A nanobody against a PqqA binding protein

The target was a PqqA binding protein from Gammaproteobacteria. Its site comprised helices, a short stretch of strand and adjoining loops, with both hydrophobic and acidic side chains.

Target sequence: MNTESIPALSPLFRFQWEEAQQCHVVLYPEGMVKLSPSAGEIMKQVNGEANVATIIQTLSELFDGADVGDDVMAFIKEAEGNGWIQLK

Starting nanobody (VHH) sequence: EVQLVESGGGLVQAGGSLRLSCAASGFTVSKSVVGWYRQAPGKQRVVVASIDSGGITDYSNSVKGRFTISRDNAKNTVYLQMNSLKPEDTAVYYCAKINPFFDGYGESSVLYWGQGTQVTVSS

Folding the sequences together gives this model.
């Protein structure tokens, strides 16, 4: 995966806020994955339009200039491996 | 290139003290989550202390009150002060950059590991 890749949710997966759980979740036909607040912030940026480089910049700014490039790339690789997202 | 280089390990008598250092390059310690892990023989690496980008520290119950994590932002270095050492503290100690986007402090949350430094506490 390179920073020009554009992540998007896989078919049949949804990302949303879940009021009962007070957290963001990834929903799929057979279940639900609860997200930490930080993972939720990455998933907000996964919209099928922004590339990884843009996502990293946005999250660095959101976290007061934090050094998150490799962290975001590792999360995206994990999410792709779990089938939550696809890279275009 | 990211590197984490630990130093300060060695042999110490029970009740003694050691200070570990972790010199980091390729990332900014003050903008990261950094932790100390240890691995006793035949066991998994487990977190003993962490410091986040805001300077907030956390400790395992087994080391609270005896170990102190700190950092020197000018030197890009993280320290672990270990006091009142016990034989059960014997382990290889690793410095680690922790990925804040994973939940918890398990090994799978670690982005980069140092090479480790041996601490041996004799009775």

All structures and changes in binding described here were predicted by computation, and none was measured. Residues are numbered sequentially along each chain, without an antibody numbering scheme.

The starting binder worked mainly through CDR3. Its F101 lay among target S38, I42, F63, V68, D71, V72 and F75, while its F102 rested on target F75 and E78. Target D71 formed a salt bridge with binder K97 and, through its backbone, a hydrogen bond with binder N99. Binder Y112 hydrogen-bonded to target D70. Each candidate was made from the incumbent, the best design so far, and compared with it.

The first candidate, K31H in CDR1, ranked lower than the starting design. The lysine had lain against target A66 and D67, sharing a backbone hydrogen bond with the latter. The mutant could not be placed reliably, so its contacts offered no explanation.

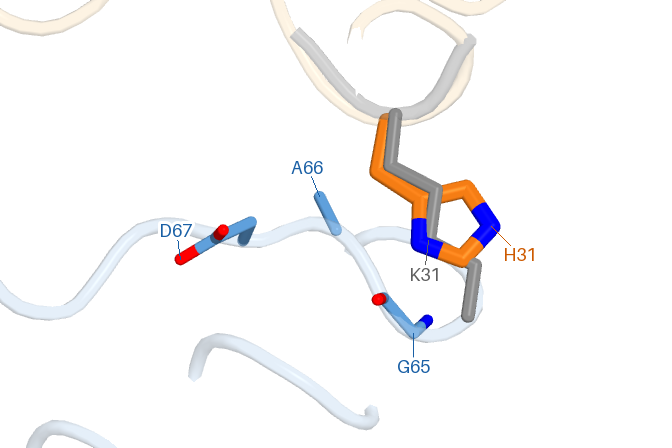
Binder K31H is shown beside target G65, A66 and D67, with the old side chain gray, the new one orange and target residues blue. Dashes in these pictures mark polar contacts in a single prediction; the discussion ignores those that don't recur across predictions.

Pairing S32G in CDR1 with F102M in CDR3 also ranked lower. Binder S32 had only grazed target D67, whereas F102 had covered target F75 and E78. No dependable complex emerged, and either a looser CDR1 or altered packing in CDR3 could have been responsible.

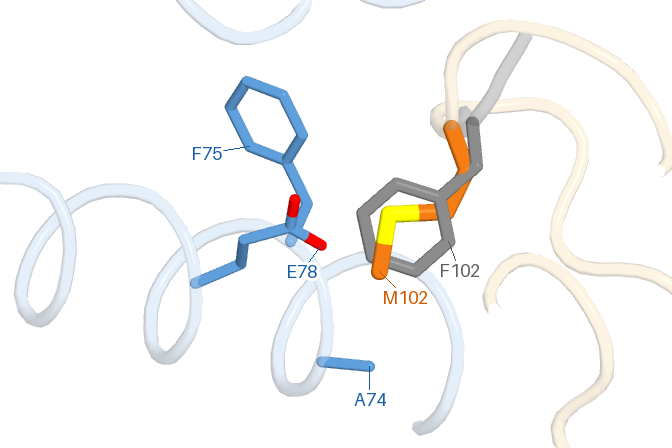
Binder F102M is shown with target A74, F75 and E78.

The CDR2 mutations S53I and I56S ranked higher, and this candidate became the incumbent. Neither original residue had made steady contact. The new I53 brushed target F63 and A66, a nonpolar patch that plausibly suited isoleucine, while S56 stayed off the interface. Binder K97 also gained a hydrogen bond to the backbone of target D67. The contributions of the two mutations could not be separated.

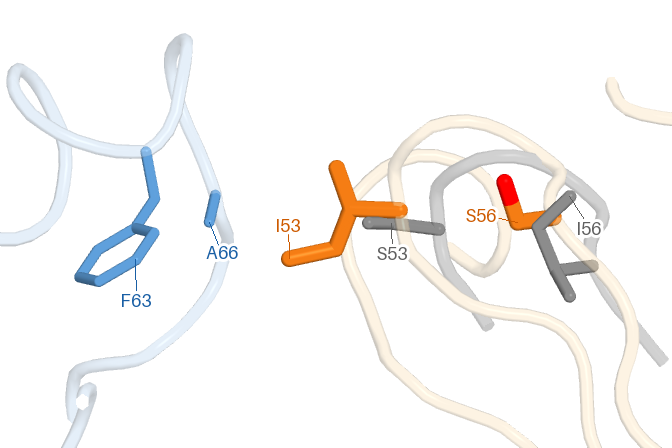
Binder S53I and I56S appear with target F63 and A66.

With F27G in CDR1 and I53L in CDR2, the next candidate ranked far lower. Binder F27 had lightly touched target D67, as I53 had touched target F63 and A66, and the mutant had no reliable placement. Such slight contacts did not explain the fall, though removing the phenylalanine may have unsettled CDR1.

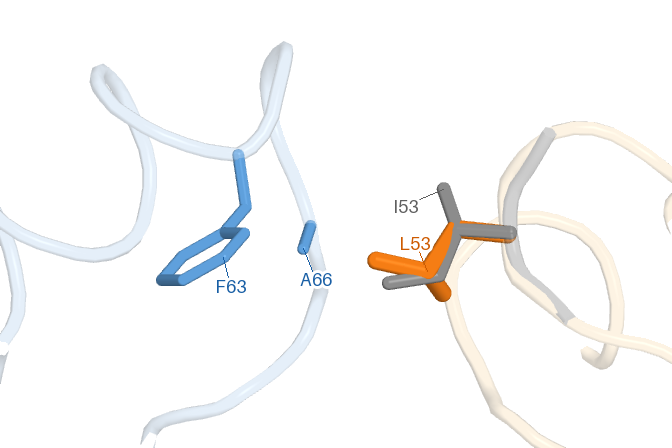
Binder I53L is overlaid on the earlier design's pose, near target F63 and A66.

F102A alone ranked far lower. In this incumbent the ring had lain across target A74, F75 and E78, and without it the binding mode was uncertain. This version of CDR3 apparently relied on that packing.

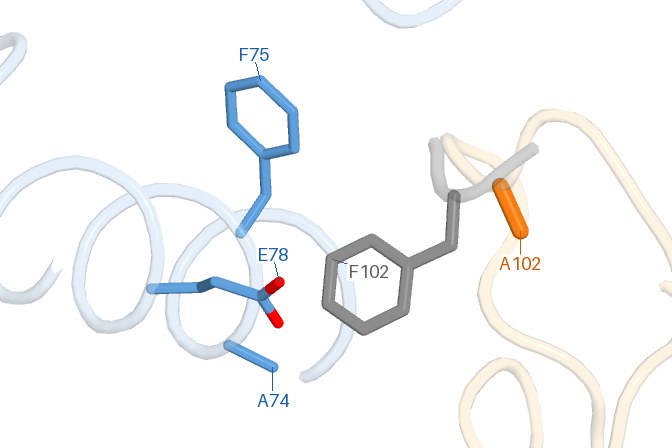
Binder F102A is overlaid on the earlier design's pose, beside target A74, F75 and E78.

A candidate combining K31H with the CDR3 mutations P100L and D103V ranked higher, and all three were carried forward. Binder H31 kept the contact with target A66 and the backbone bond to D67. Where proline had rested on target D71, L100 reached target F63, and its backbone bonded to D71 as well as S38. Unlike proline, leucine has a backbone NH to donate, which may have helped. Binder V103 sat against target S36, which the aspartate had only grazed, and the backbone of binder F101 gained a bond to that serine. Binder T28 and K97 lost hydrogen bonds to target D67. Since K31H alone had ranked lower in the starting design, its presence here did not establish a benefit.

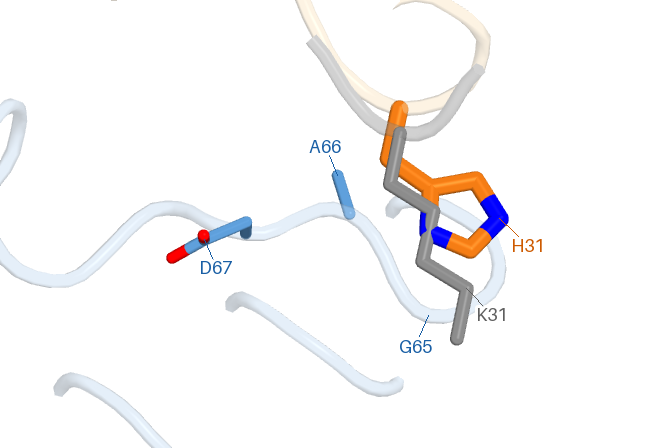
Binder K31H is drawn with target G65, A66 and D67.

S30R in CDR1, together with E107D and L111Y in CDR3, ranked about level, leaving the incumbent in place. Binder R30 skimmed target D64, and position 107 remained out of contact. Binder L111 had leaned on target D70 and D71, whereas the tyrosine touched and hydrogen-bonded to D71. The binder shifted, losing its K97 salt bridge and H31 backbone bond. Its L100 moved from target F63 to V68 and D71, and its F102 backbone bonded to target S36. Gains and losses appeared to cancel.

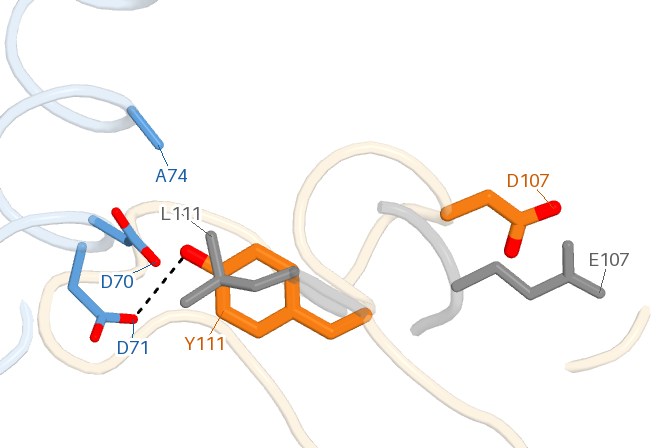
Binder L111Y and E107D are shown with target D70, D71 and A74.

The pair G26V in CDR1 and N99L in CDR3 ranked far lower. Binder G26 had made only glancing contact with target D67, while N99 had both touched target D71 and bonded to its backbone. No trustworthy pose resulted. A leucine side chain cannot form that bond, but valine might also have strained CDR1.

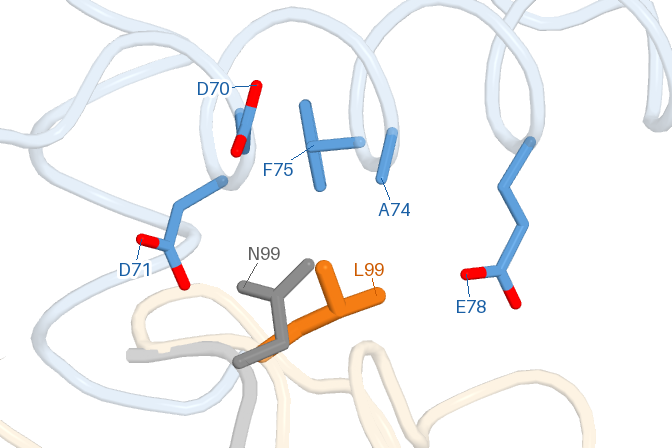
Binder N99L appears with target D70, D71, A74, F75 and E78.

F101D ranked far below the incumbent. The phenylalanine had occupied a largely hydrophobic pocket that included target I42, L59, F63, V68, V72 and F75, and the mutant could not be positioned with confidence. Aspartate would probably have left the pocket underfilled while bringing a negative charge near target D71.

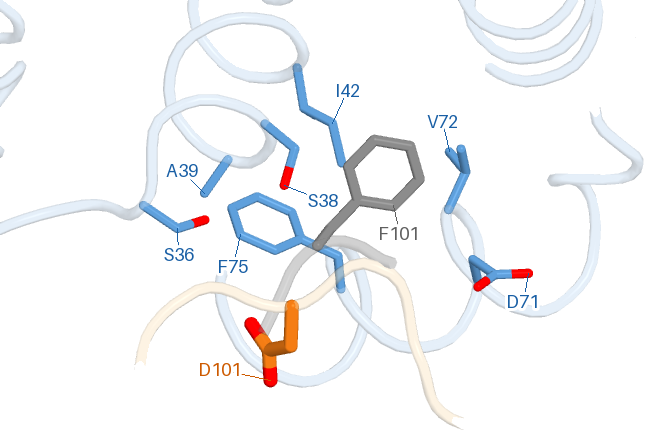
Binder F101D is overlaid on the earlier design's pose, among target S38, I42, D71, V72 and F75.

V103G left the ranking essentially unchanged and was not retained. The valine's packing against target S36 dwindled to a light touch, suggesting that this contact contributed little.

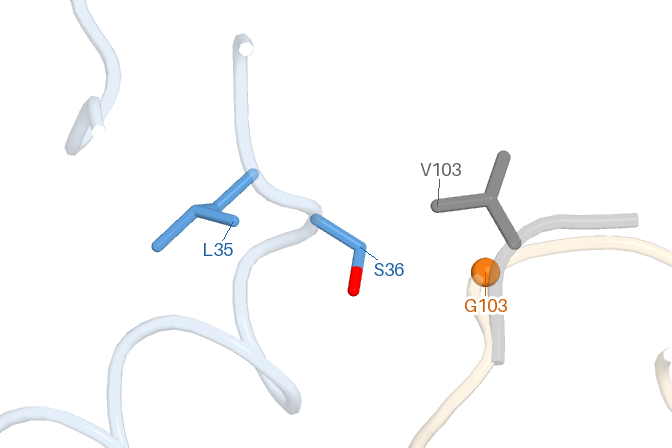
Binder V103G is shown beside target L35 and S36.

The F101H candidate ranked far lower. It gave no convincing complex, although histidine preserved an aromatic ring. That smaller, more polar ring was presumably a poor substitute against target I42, F63 and F75.

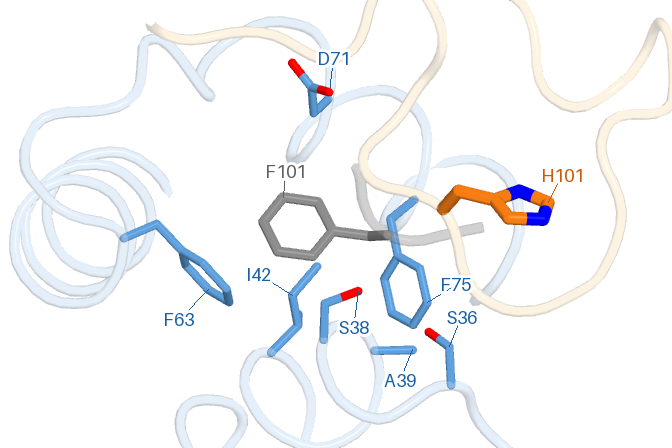
Binder F101H is overlaid on the earlier design's pose, among target S38, I42, F63, D71 and F75.

Together, L111Y and Y112H in CDR3 ranked far lower. Binder Y111 again bonded to target D71, but H112 lost the tyrosine's hydrogen bond and packing with target D70. The binder's K97 salt bridge, H31 backbone bond and L100 contact with target F63 also disappeared, despite new packing on target S36, D71 and W84. Because L111Y had been tolerated in another combination, the lost hold on D70 was the likelier cause, though Y112H was never tested alone.

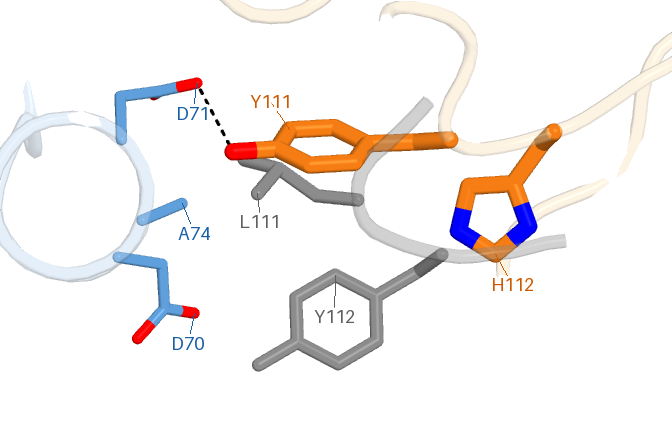
Binder L111Y and Y112H are drawn with target D70, D71 and A74.

With F101R, the design ranked far lower. The phenylalanine's pocket contacts gave way to an uncertain pose. Although target D70 and D71 offered opposite charges nearby, arginine was probably too costly to bury among nonpolar residues.

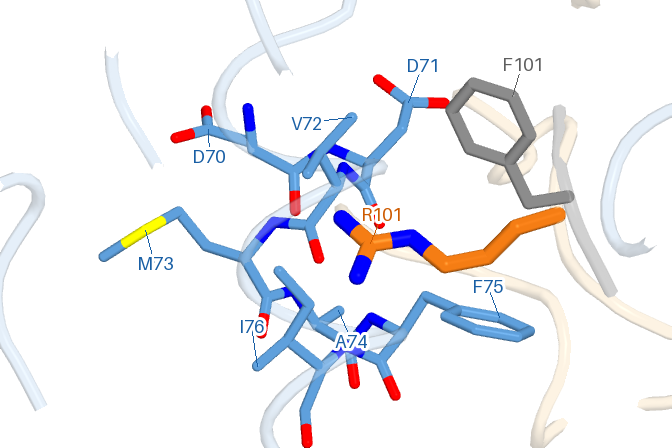
Binder F101R is overlaid on the earlier design's pose, near target D70, D71, V72 and F75.

F102P ranked lower. The ring's contacts with target F75 and E78 were replaced by a backbone bond to target S36. Binder F101 and V103 lost their interactions with that serine and H31 lost its backbone bond, while L100 and V103 gained packing on target D71 and W84, respectively. Proline may have constrained the loop unfavorably.

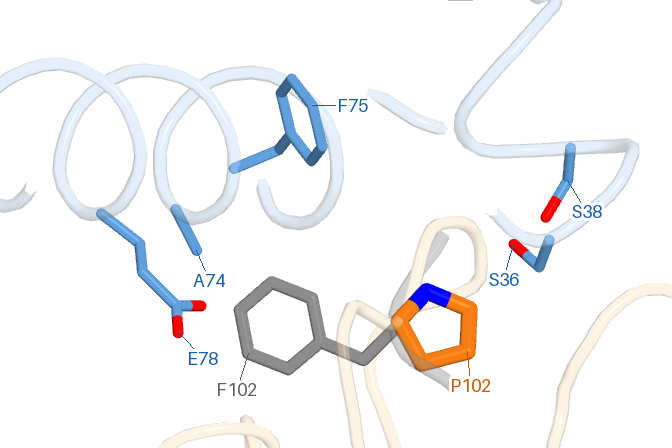
Binder F102P appears with target S36, S38, A74, F75 and E78.

F102A, tried on the current incumbent, ranked far higher and replaced it. Alanine gave up target F75 and E78 and only brushed S36 and A39. Binder L100 gained packing on target D71, while the H31 and F101 backbone bonds and the V103 contact with target S36 were lost. These changes resembled those with proline and did not explain the gain. The same mutation had ranked far lower before K31H, P100L and D103V were introduced, so the altered loop may have settled better with a small residue free of proline's constraints.

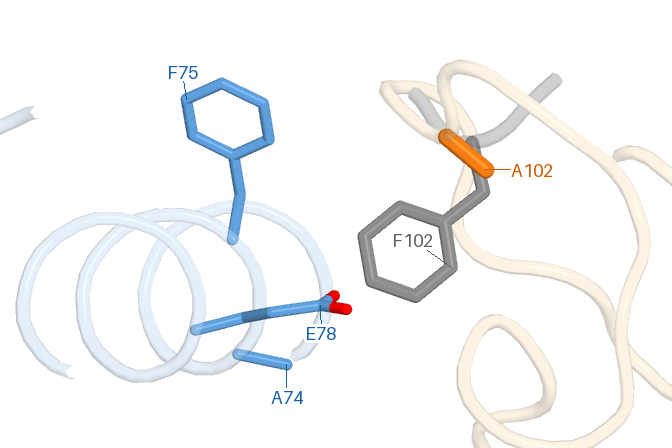
Binder F102A is shown with target A74, F75 and E78.

The CDR3 pair K97N and F101K ranked far lower. It removed both the charge that had paired with target D71 and the ring that had filled the pocket, and no reliable pose remained. The result matched the other F101 replacements, leaving the cost of K97N unknown.

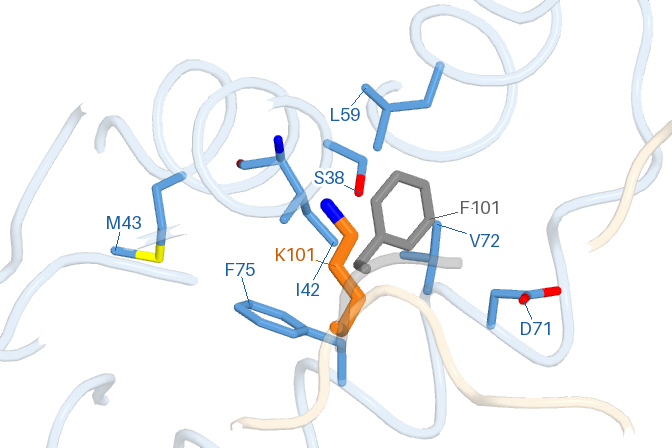
Binder F101K is overlaid on the earlier design's pose, among target I42, L59, D71, V72 and F75.

The best design overall carried K31H, S53I, I56S, P100L, F102A and D103V. It ranked far higher than the start, and its interface was predicted with confidence.

Final sequence: EVQLVESGGGLVQAGGSLRLSCAASGFTVSHSVVGWYRQAPGKQRVVVASIDIGGSTDYSNSVKGRFTISRDNAKNTVYLQMNSLKPEDTAVYYCAKINLFAVGYGESSVLYWGQGTQVTVSS

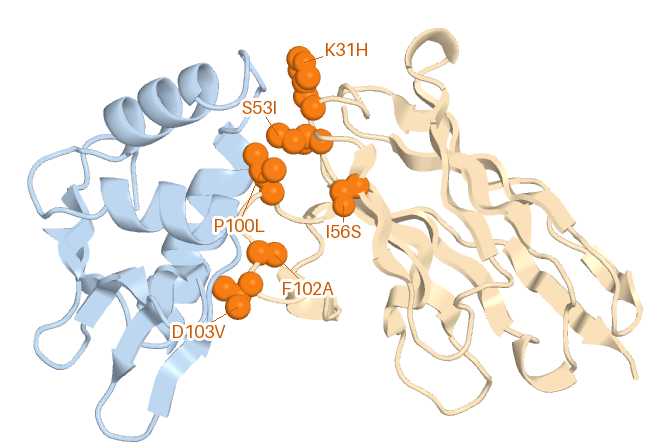
The final complex is shown with the target pale blue, the binder pale orange and side chains that differ from the start as orange spheres.

For this target, the predictions favored a CDR3 anchored by phenylalanine at binder position 101, and disfavored every charged or polar replacement tried there. The preferred design added nonpolar contacts from I53 and L100 to target F63, although each arrived with other mutations. It met target D70 and D71 with binder K97, N99 and Y112, a positive charge and hydrogen-bonding side chains, with L111 packed alongside. Candidates that replaced those polar residues ranked far lower, always with a second mutation present.

Binder position 103 tolerated either valine or glycine, whereas position 102 depended on its setting. The predictions favored phenylalanine there in the original CDR3, but alanine, and not proline, once H31, L100 and V103 were in place.